# An antibody Fv against an RsaL-like HTH protein

The target is a bacterial RsaL-like HTH domain-containing protein: MGKSMGGKSPKLICRTGQEARELRHKFGLNQVDFWGQIEVTQSGGSRYESGRRMPDQVTLLLHLAYGTERQANMLLAHLRQREE

The starting Fv, numbered sequentially along each chain, is: VH: QVQLQQSDAELVKPGASVKISCKASGYTFTDYYMHWAKQKPEQGLEWIGYIYPKSGSTKYNEKFKGKATLTADKSSSTAYMQLNSLTSEDSAVYFCKRSFFGHWGQGTTLTVSS VL: DIQMTQSPASLSVSVGETVTITCRASENSNPLVAWYQQKQGKSPQLLVYAVRKLADGVPSRFSGSGSGTQYSLKINSLQSEDFGSYYCQHVYDFTVTFGGGTRLEIK

Computed backbone of the complex, before any changes:
Amino acid sequence: MGKSMGGKSPKLICRTGQEARELRHKFGLNQVDFWGQIEVTQSGGSRYESGRRMPDQVTLLLHLAYGTERQANMLLAHLRQREE
Amino acid sequence: QVQLQQSDAELVKPGASVKISCKASGYTFTDYYMHWAKQKPEQGLEWIGYIYPKSGSTKYNEKFKGKATLTADKSSSTAYMQLNSLTSEDSAVYFCKRSFFGHWGQGTTLTVSS
Amino acid sequence: DIQMTQSPASLSVSVGETVTITCRASENSNPLVAWYQQKQGKSPQLLVYAVRKLADGVPSRFSGSGSGTQYSLKINSLQSEDFGSYYCQHVYDFTVTFGGGTRLEIK
Repeated sequence: MGKSMGGKSPKLICRTGQEARELRHKFGLNQVDFWGQIEVTQSGGSRYESGRRMPDQVTLLLHLAYGTERQANMLLAHLRQREE
Repeated sequence: QVQLQQSDAELVKPGASVKISCKASGYTFTDYYMHWAKQKPEQGLEWIGYIYPKSGSTKYNEKFKGKATLTADKSSSTAYMQLNSLTSEDSAVYFCKRSFFGHWGQGTTLTVSS
Repeated sequence: DIQMTQSPASLSVSVGETVTITCRASENSNPLVAWYQQKQGKSPQLLVYAVRKLADGVPSRFSGSGSGTQYSLKINSLQSEDFGSYYCQHVYDFTVTFGGGTRLEIK
């Protein structure tokens, strides 16, 4: 407890659209269902999977929605302990 | 259309090993995880584990470590599950399944009988 | 390890009635719950995935709901072809746990 307080984000499960596509296939979801969970359209998700850079907010939402319980909780704890 | 065709029923003696196959078609085999599950008659389903054919990476339910071995052959689009040191407790129907939310094979009945 | 408690274990109901089957996880779950229907002698068939999304071809009388540790499958206006067994599936930490099953008998 107490290390990297507010300075360092946990390592995210998806940093690129290709990593997101691999995760989607791991679950067996189509693009509408996978991306829709975080309010991204199918066409937007398709562009990410094809190489368009994902905004930081999208990478955070994927982590919260699809990470393990521990991964999601670590990110949530980080976000709630913001630096002043 | 996704199809998972499993090998025929097996009748084997205690102590033997068996290798059950699951041949995939209708999708890119190496892109999706393959899961295996066990169902004894009139009982629930138990998850055995999965394999990712692209890398050969596996994850097992602790209960089945040492009992089950999962492999995949990319060239034939076929996943395999080997069960070792069979006992009557291994008599069940075994299913392959694509991904967490996916299609199931038709099942392979294994009967272990002395 | 996570436990899934599915209830009821069996249920006998008439055509046209509404049925609710529940699954409770021993730990909080993200929306990675699925429901399967299994007819006697057949493999399970996906009904609902990601808590509430219907699989292709599944009638709208089926619906899924829930959050946290409690999830439900509802069948409105039960039809004779709906008898069989139902199983919930939870994904936690990339492992899978099934509920104990519910046998649905139609009077």

All structures and binding outcomes here are computed by a model rather than measured.

## Light-chain loops and the heavy-chain contact with His25

The first design pairs light-chain Asn30Arg and Lys53Leu. Asn30 grazes target Tyr66, Gly67 and Glu69, while Lys53 forms a salt bridge with target Asp33. Predicted affinity turns out about the same, so neither is kept. Arg30 hydrogen-bonds to the target backbone at Ala65 and Gly67, and Leu53 touches Asp33 without the salt bridge. Gain and loss may cancel.

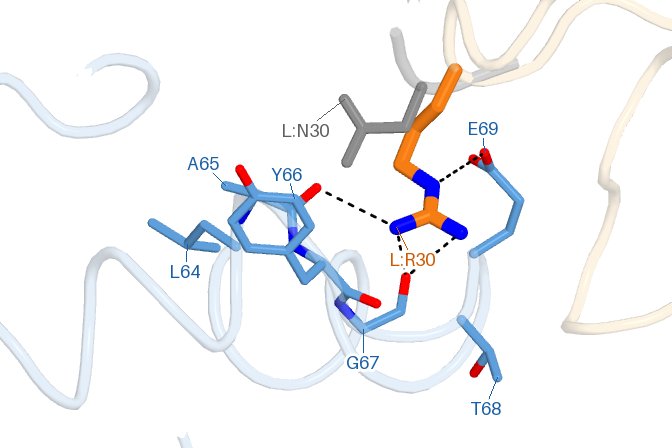
Light-chain Asn30Arg beside target residues Leu64 to Glu69, with the old side chain gray, the new one orange and the target blue. Throughout, dashed lines are the polar contacts of just the one model drawn; some don't hold up in repeat predictions, and the text doesn't count them.

Light-chain Asp93 rests against target Thr68. Given Asp93Glu, the model expects essentially unaltered binding, and Asp stays. Glu keeps both the contact and the charge, so its extra length seems tolerated.

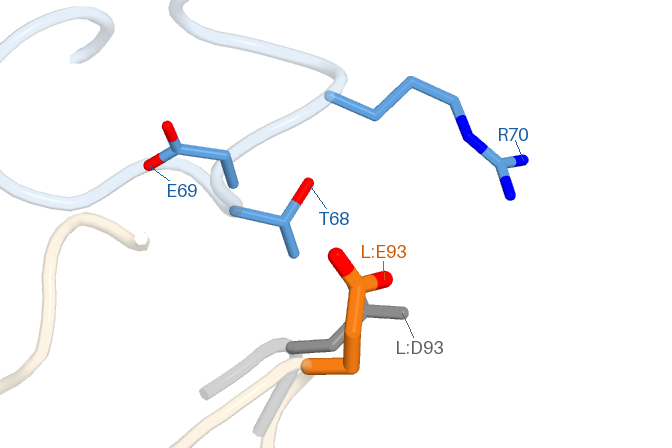
Light-chain Asp93Glu with target Thr68, Glu69 and Arg70.

Heavy-chain Ser99Val replaces a CDR-H3 residue that hydrogen-bonds to the backbone of target His25. Computationally, this design binds far less well than the running best. No reliable complex emerges, plausibly because valine lacks the hydroxyl and adds branched bulk.

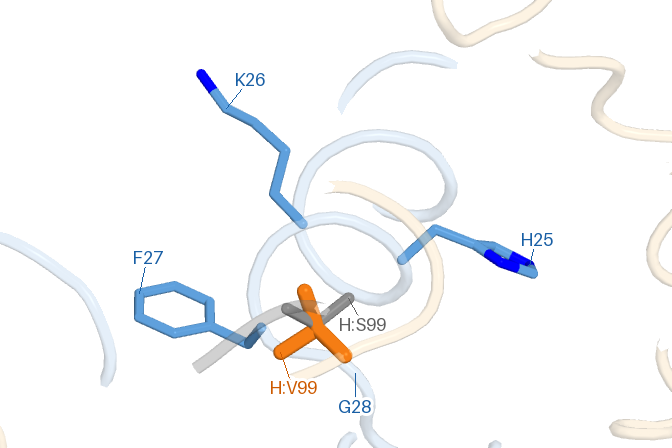
Heavy-chain Ser99Val with target His25 to Gly28.

Light-chain Asp93Thr revisits the contact with target Thr68. If it is made, binding is predicted to be much poorer. Threonine only brushes Thr68. Since Glu is tolerated, the position may need a carboxylate or dislike branching near the backbone.

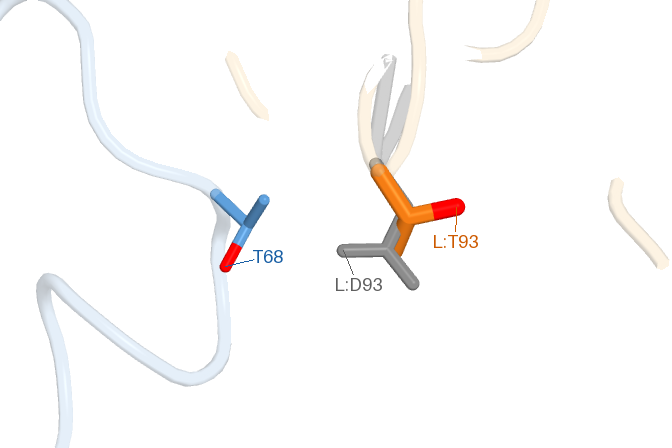
Light-chain Asp93Thr with target Thr68.

Heavy-chain Tyr32Thr and light-chain Phe94Met come together. Tyr32 lies against target His25, and Phe94 against target Leu23, Lys26, Phe27 and Thr68. This variant is expected to bind far worse. The model cannot place it with confidence; losing either ring could be responsible.

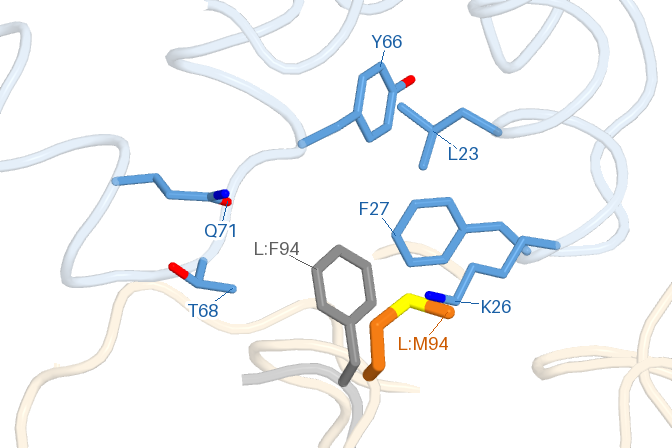
Light-chain Phe94Met, overlaid on the earlier pose, near target Leu23, Lys26, Phe27 and Thr68.

## Around target Glu69, Glu22 and Lys26

Light-chain Tyr92 leans on target Glu69. Following Tyr92Arg, predicted affinity is higher, and this design becomes the running best. Arginine still lies against Glu69. No salt bridge is seen, but a positive charge near the carboxylate probably helps.

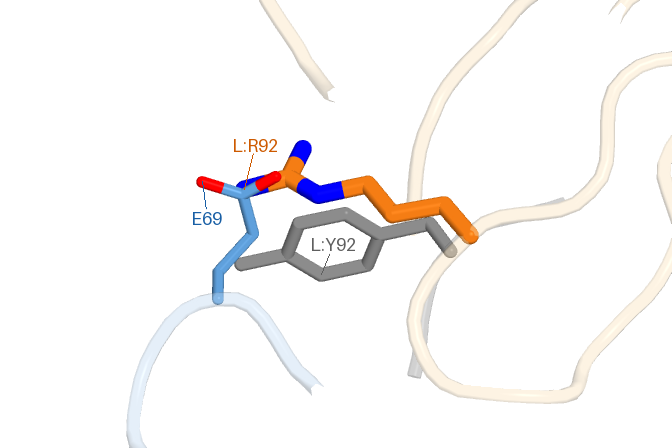
Light-chain Tyr92Arg with target Glu69.

Heavy-chain Tyr52, in CDR-H2, makes only glancing contact with target Glu22. With Tyr52Lys, the model expects greatly diminished binding. It finds no dependable pose, despite the complementary charge, and so faint an original contact does not explain the loss.

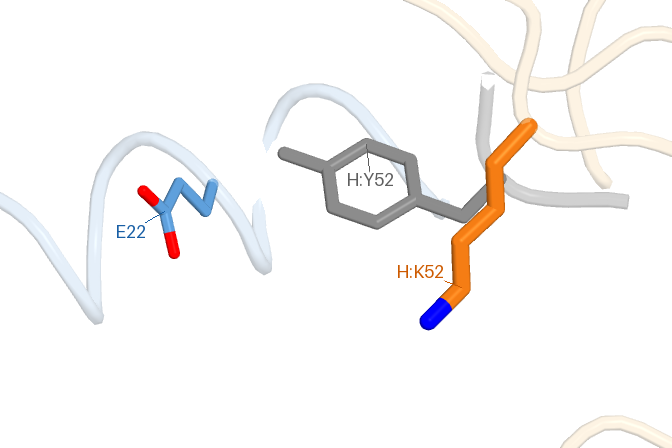
Heavy-chain Tyr52Lys with target Glu22.

Heavy-chain Phe100His alters a residue that packs against target Lys26 and Phe27 and shares a backbone hydrogen bond with Lys26. In the calculation, it compares very unfavorably with the running best. Histidine touches Phe27 and hydrogen-bonds to the Lys26 backbone, but the packing on Lys26 goes, as does a bond from light-chain Asn30 to target Ala65. A smaller, polar ring probably covers this nonpolar patch less well.

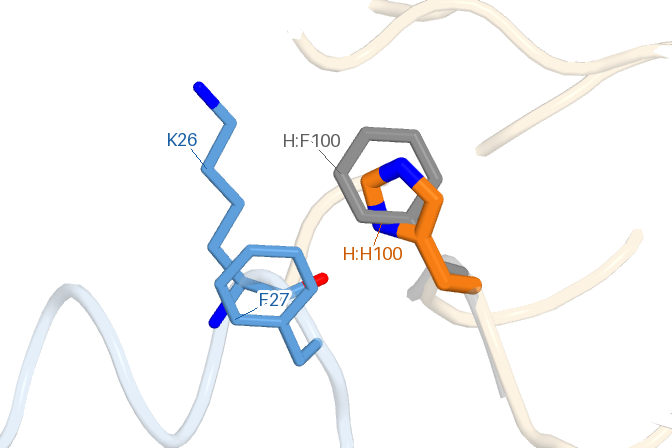
Heavy-chain Phe100His with target Lys26 and Phe27.

Heavy-chain Tyr52Arg, at the position skimming target Glu22, accompanies light-chain Leu32Val, where leucine meets target Phe27. If both are made, binding is predicted to be far poorer. No trustworthy pose remains. Arginine may behave as lysine does, or valine may fall short of Phe27.

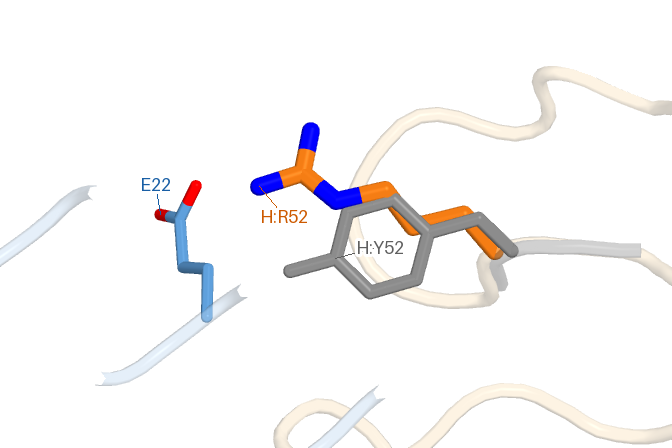
Heavy-chain Tyr52Arg with target Glu22.

Heavy-chain Tyr52Gly removes the side chain beside target Glu22 altogether. The modelled variant binds much worse. Again its placement is uncertain. With both Lys and Gly disfavored, the ring may be supporting the binder's own loops.

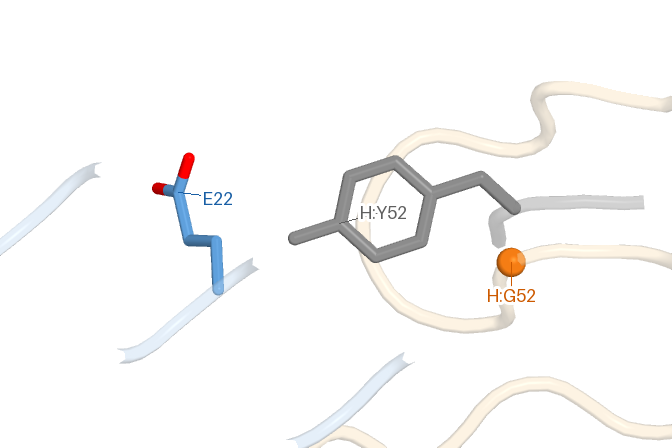
Heavy-chain Tyr52Gly with target Glu22.

Heavy-chain Tyr33Phe is combined with light-chain Asp93Glu. Tyr33 rests on target Lys26, while Asp93 touches target Thr68 and now hydrogen-bonds to the Glu69 backbone. Computed affinity turns out far lower, with no settled pose. The earlier tolerance of Glu93 casts suspicion on the missing tyrosine hydroxyl, but that test preceded Arg92.

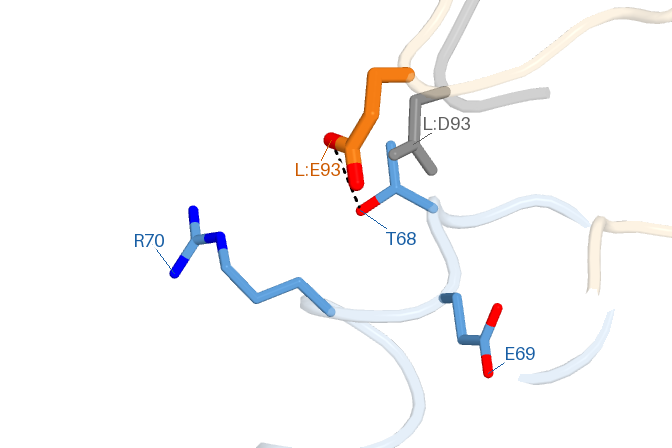
Light-chain Asp93Glu with target Thr68, Glu69 and Arg70.

## Around target Phe27, Asp33 and Tyr66

Heavy-chain Phe100Arg and light-chain Phe94Arg replace two rings that both contact target Lys26 and Phe27. The model expects sharply diminished binding. It offers no convincing complex. Two positive charges probably suit a nonpolar patch beside a lysine poorly, though their effects cannot be separated.

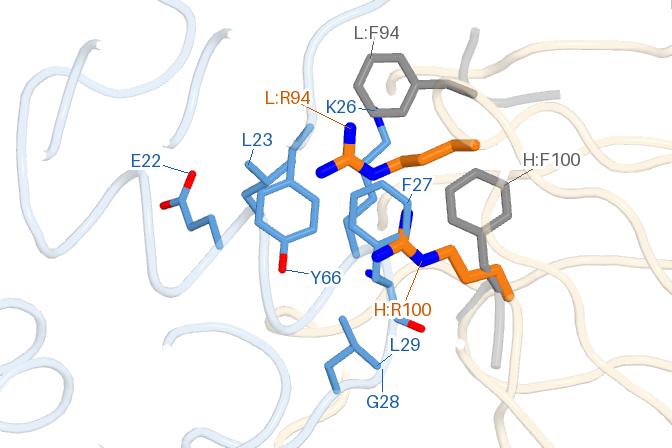
Light-chain Phe94Arg and heavy-chain Phe100Arg, overlaid on the earlier pose, near target Leu23, Lys26 and Phe27.

Light-chain Lys53Tyr changes the salt-bridge partner of target Asp33. Computationally, it binds less well than the running best. Tyrosine touches Asp33 without pairing with its charge, and light-chain Asn30 loses its bond to target Ala65. The salt bridge likely helps; in the Leu53 design, Arg30 may have masked its loss.

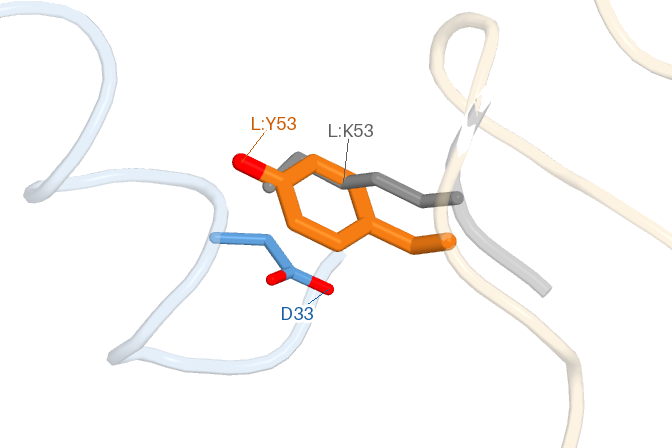
Light-chain Lys53Tyr with target Asp33.

Heavy-chain Tyr33Lys replaces the ring lying on target Lys26. If it is made, predicted binding is much poorer. The pose becomes unreliable, perhaps because a packing surface gives way to a like charge.

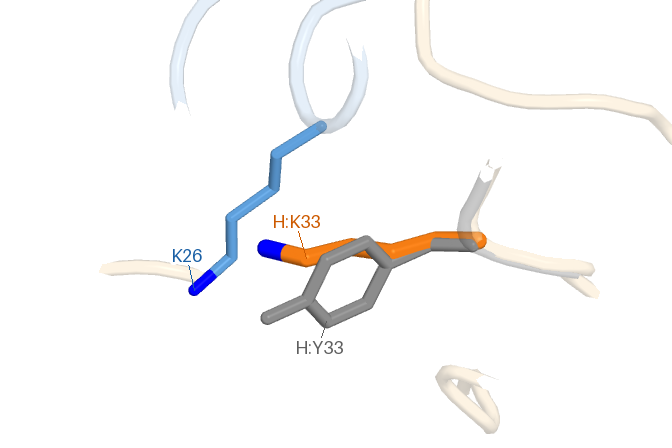
Heavy-chain Tyr33Lys, overlaid on the earlier pose, with target Lys26.

Light-chain Phe94Tyr adds a hydroxyl to the ring among target Leu23, Lys26, Phe27 and Thr68. This variant is expected to bind better and becomes the running best. Tyrosine gives up Leu23, keeps the other contacts, reaches Gly67 and hydrogen-bonds to the Tyr66 backbone. It apparently adds a polar anchor while preserving aromatic packing.

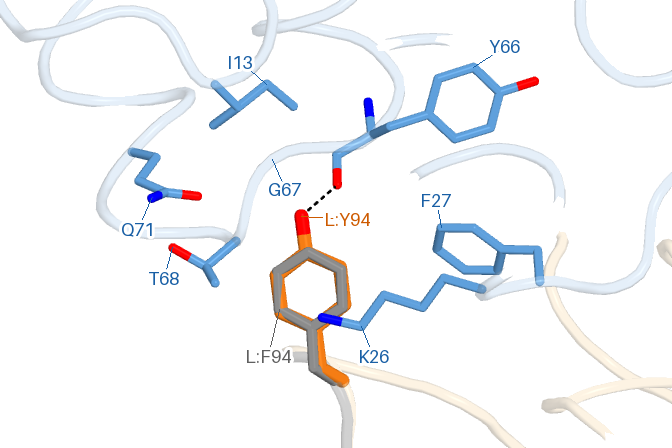
Light-chain Phe94Tyr with target Lys26, Phe27, Tyr66, Gly67 and Thr68.

Light-chain Ser29Ile and Pro31Phe change two CDR-L1 residues that have no persistent target contact. Predicted affinity comes out higher, and both are carried forward. Phe31 settles against target Gln37 and Tyr66, while Ile29 still makes no lasting contact. The added aromatic surface is a plausible cause, although Ile29 could help shape the loop.

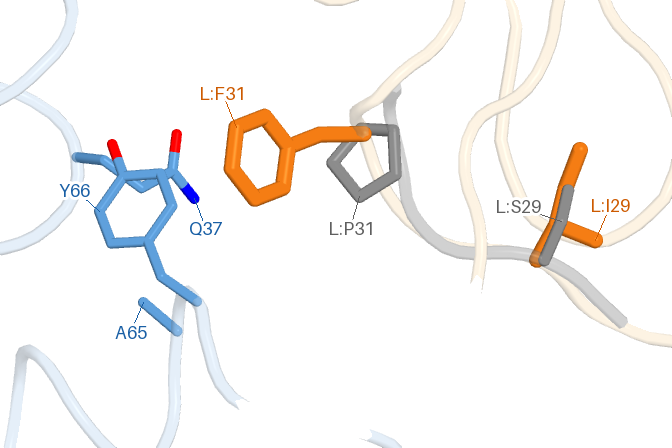
Light-chain Pro31Phe and Ser29Ile near target Gln37, Ala65 and Tyr66.

## Target His25 and the Thr68–Glu69 segment

Heavy-chain Tyr32Thr is paired with light-chain Asp93Glu. Tyr32 now both packs against and hydrogen-bonds to target His25; Asp93 contacts target Thr68 and Glu69, bonding to the latter's backbone near its like charge. The model expects greatly diminished binding, so the running best stands. Glu93 keeps the packing and the bond. Thr32 still touches His25 but bonds to its backbone, and heavy-chain Asp31 loses its own bond to His25. A weakened hold on the histidine is plausible, though neither substitution is tested alone here.

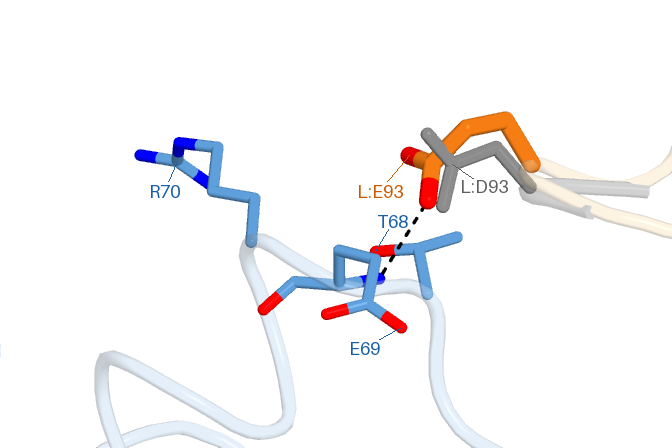
Light-chain Asp93Glu with target Thr68, Glu69 and Arg70.

## The interface as a whole

The best design carries light-chain Ser29Ile, Pro31Phe, Tyr92Arg and Phe94Tyr. It has a confidently modelled interface and is predicted to bind far better than the starting Fv.

Its sequence is: VH: QVQLQQSDAELVKPGASVKISCKASGYTFTDYYMHWAKQKPEQGLEWIGYIYPKSGSTKYNEKFKGKATLTADKSSSTAYMQLNSLTSEDSAVYFCKRSFFGHWGQGTTLTVSS VL: DIQMTQSPASLSVSVGETVTITCRASENINFLVAWYQQKQGKSPQLLVYAVRKLADGVPSRFSGSGSGTQYSLKINSLQSEDFGSYYCQHVRDYTVTFGGGTRLEIK

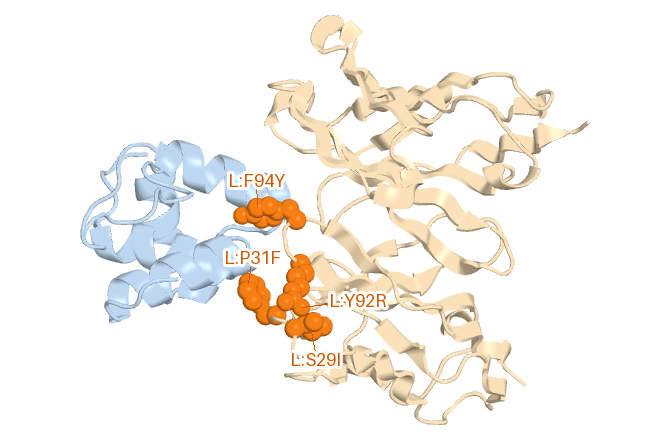
The final complex, with the target pale blue, the binder pale orange and the substituted side chains as orange spheres.

The predictions favor aromatic and nonpolar cover over target Lys26, Phe27 and Leu29, supplied by heavy-chain Tyr33, Phe100 and Phe101 and light-chain Leu32, Tyr49 and Tyr94. Beside this core, target His25 is held by heavy-chain Tyr32 and the small, polar Ser99. Around target Tyr66, the model prefers a tyrosine at light-chain 94 to bond with the backbone, and the Ile29–Phe31 pair, whose ring extends the packing.

At the edges, it favors positive charges facing target acids: light-chain Arg92 by Glu69 and Lys53 by Asp33. Heavy-chain Lys54 and Asp31 also pair with target Glu22 and Arg21, though neither is varied. Light-chain 93 does best as an acid, with Asp the safer choice.

The predictions argue against polar or positive replacements for the rings around target Lys26, branched side chains such as Val at heavy-chain 99 or Thr at light-chain 93, and removing heavy-chain Tyr52 merely because it scarcely touches the target.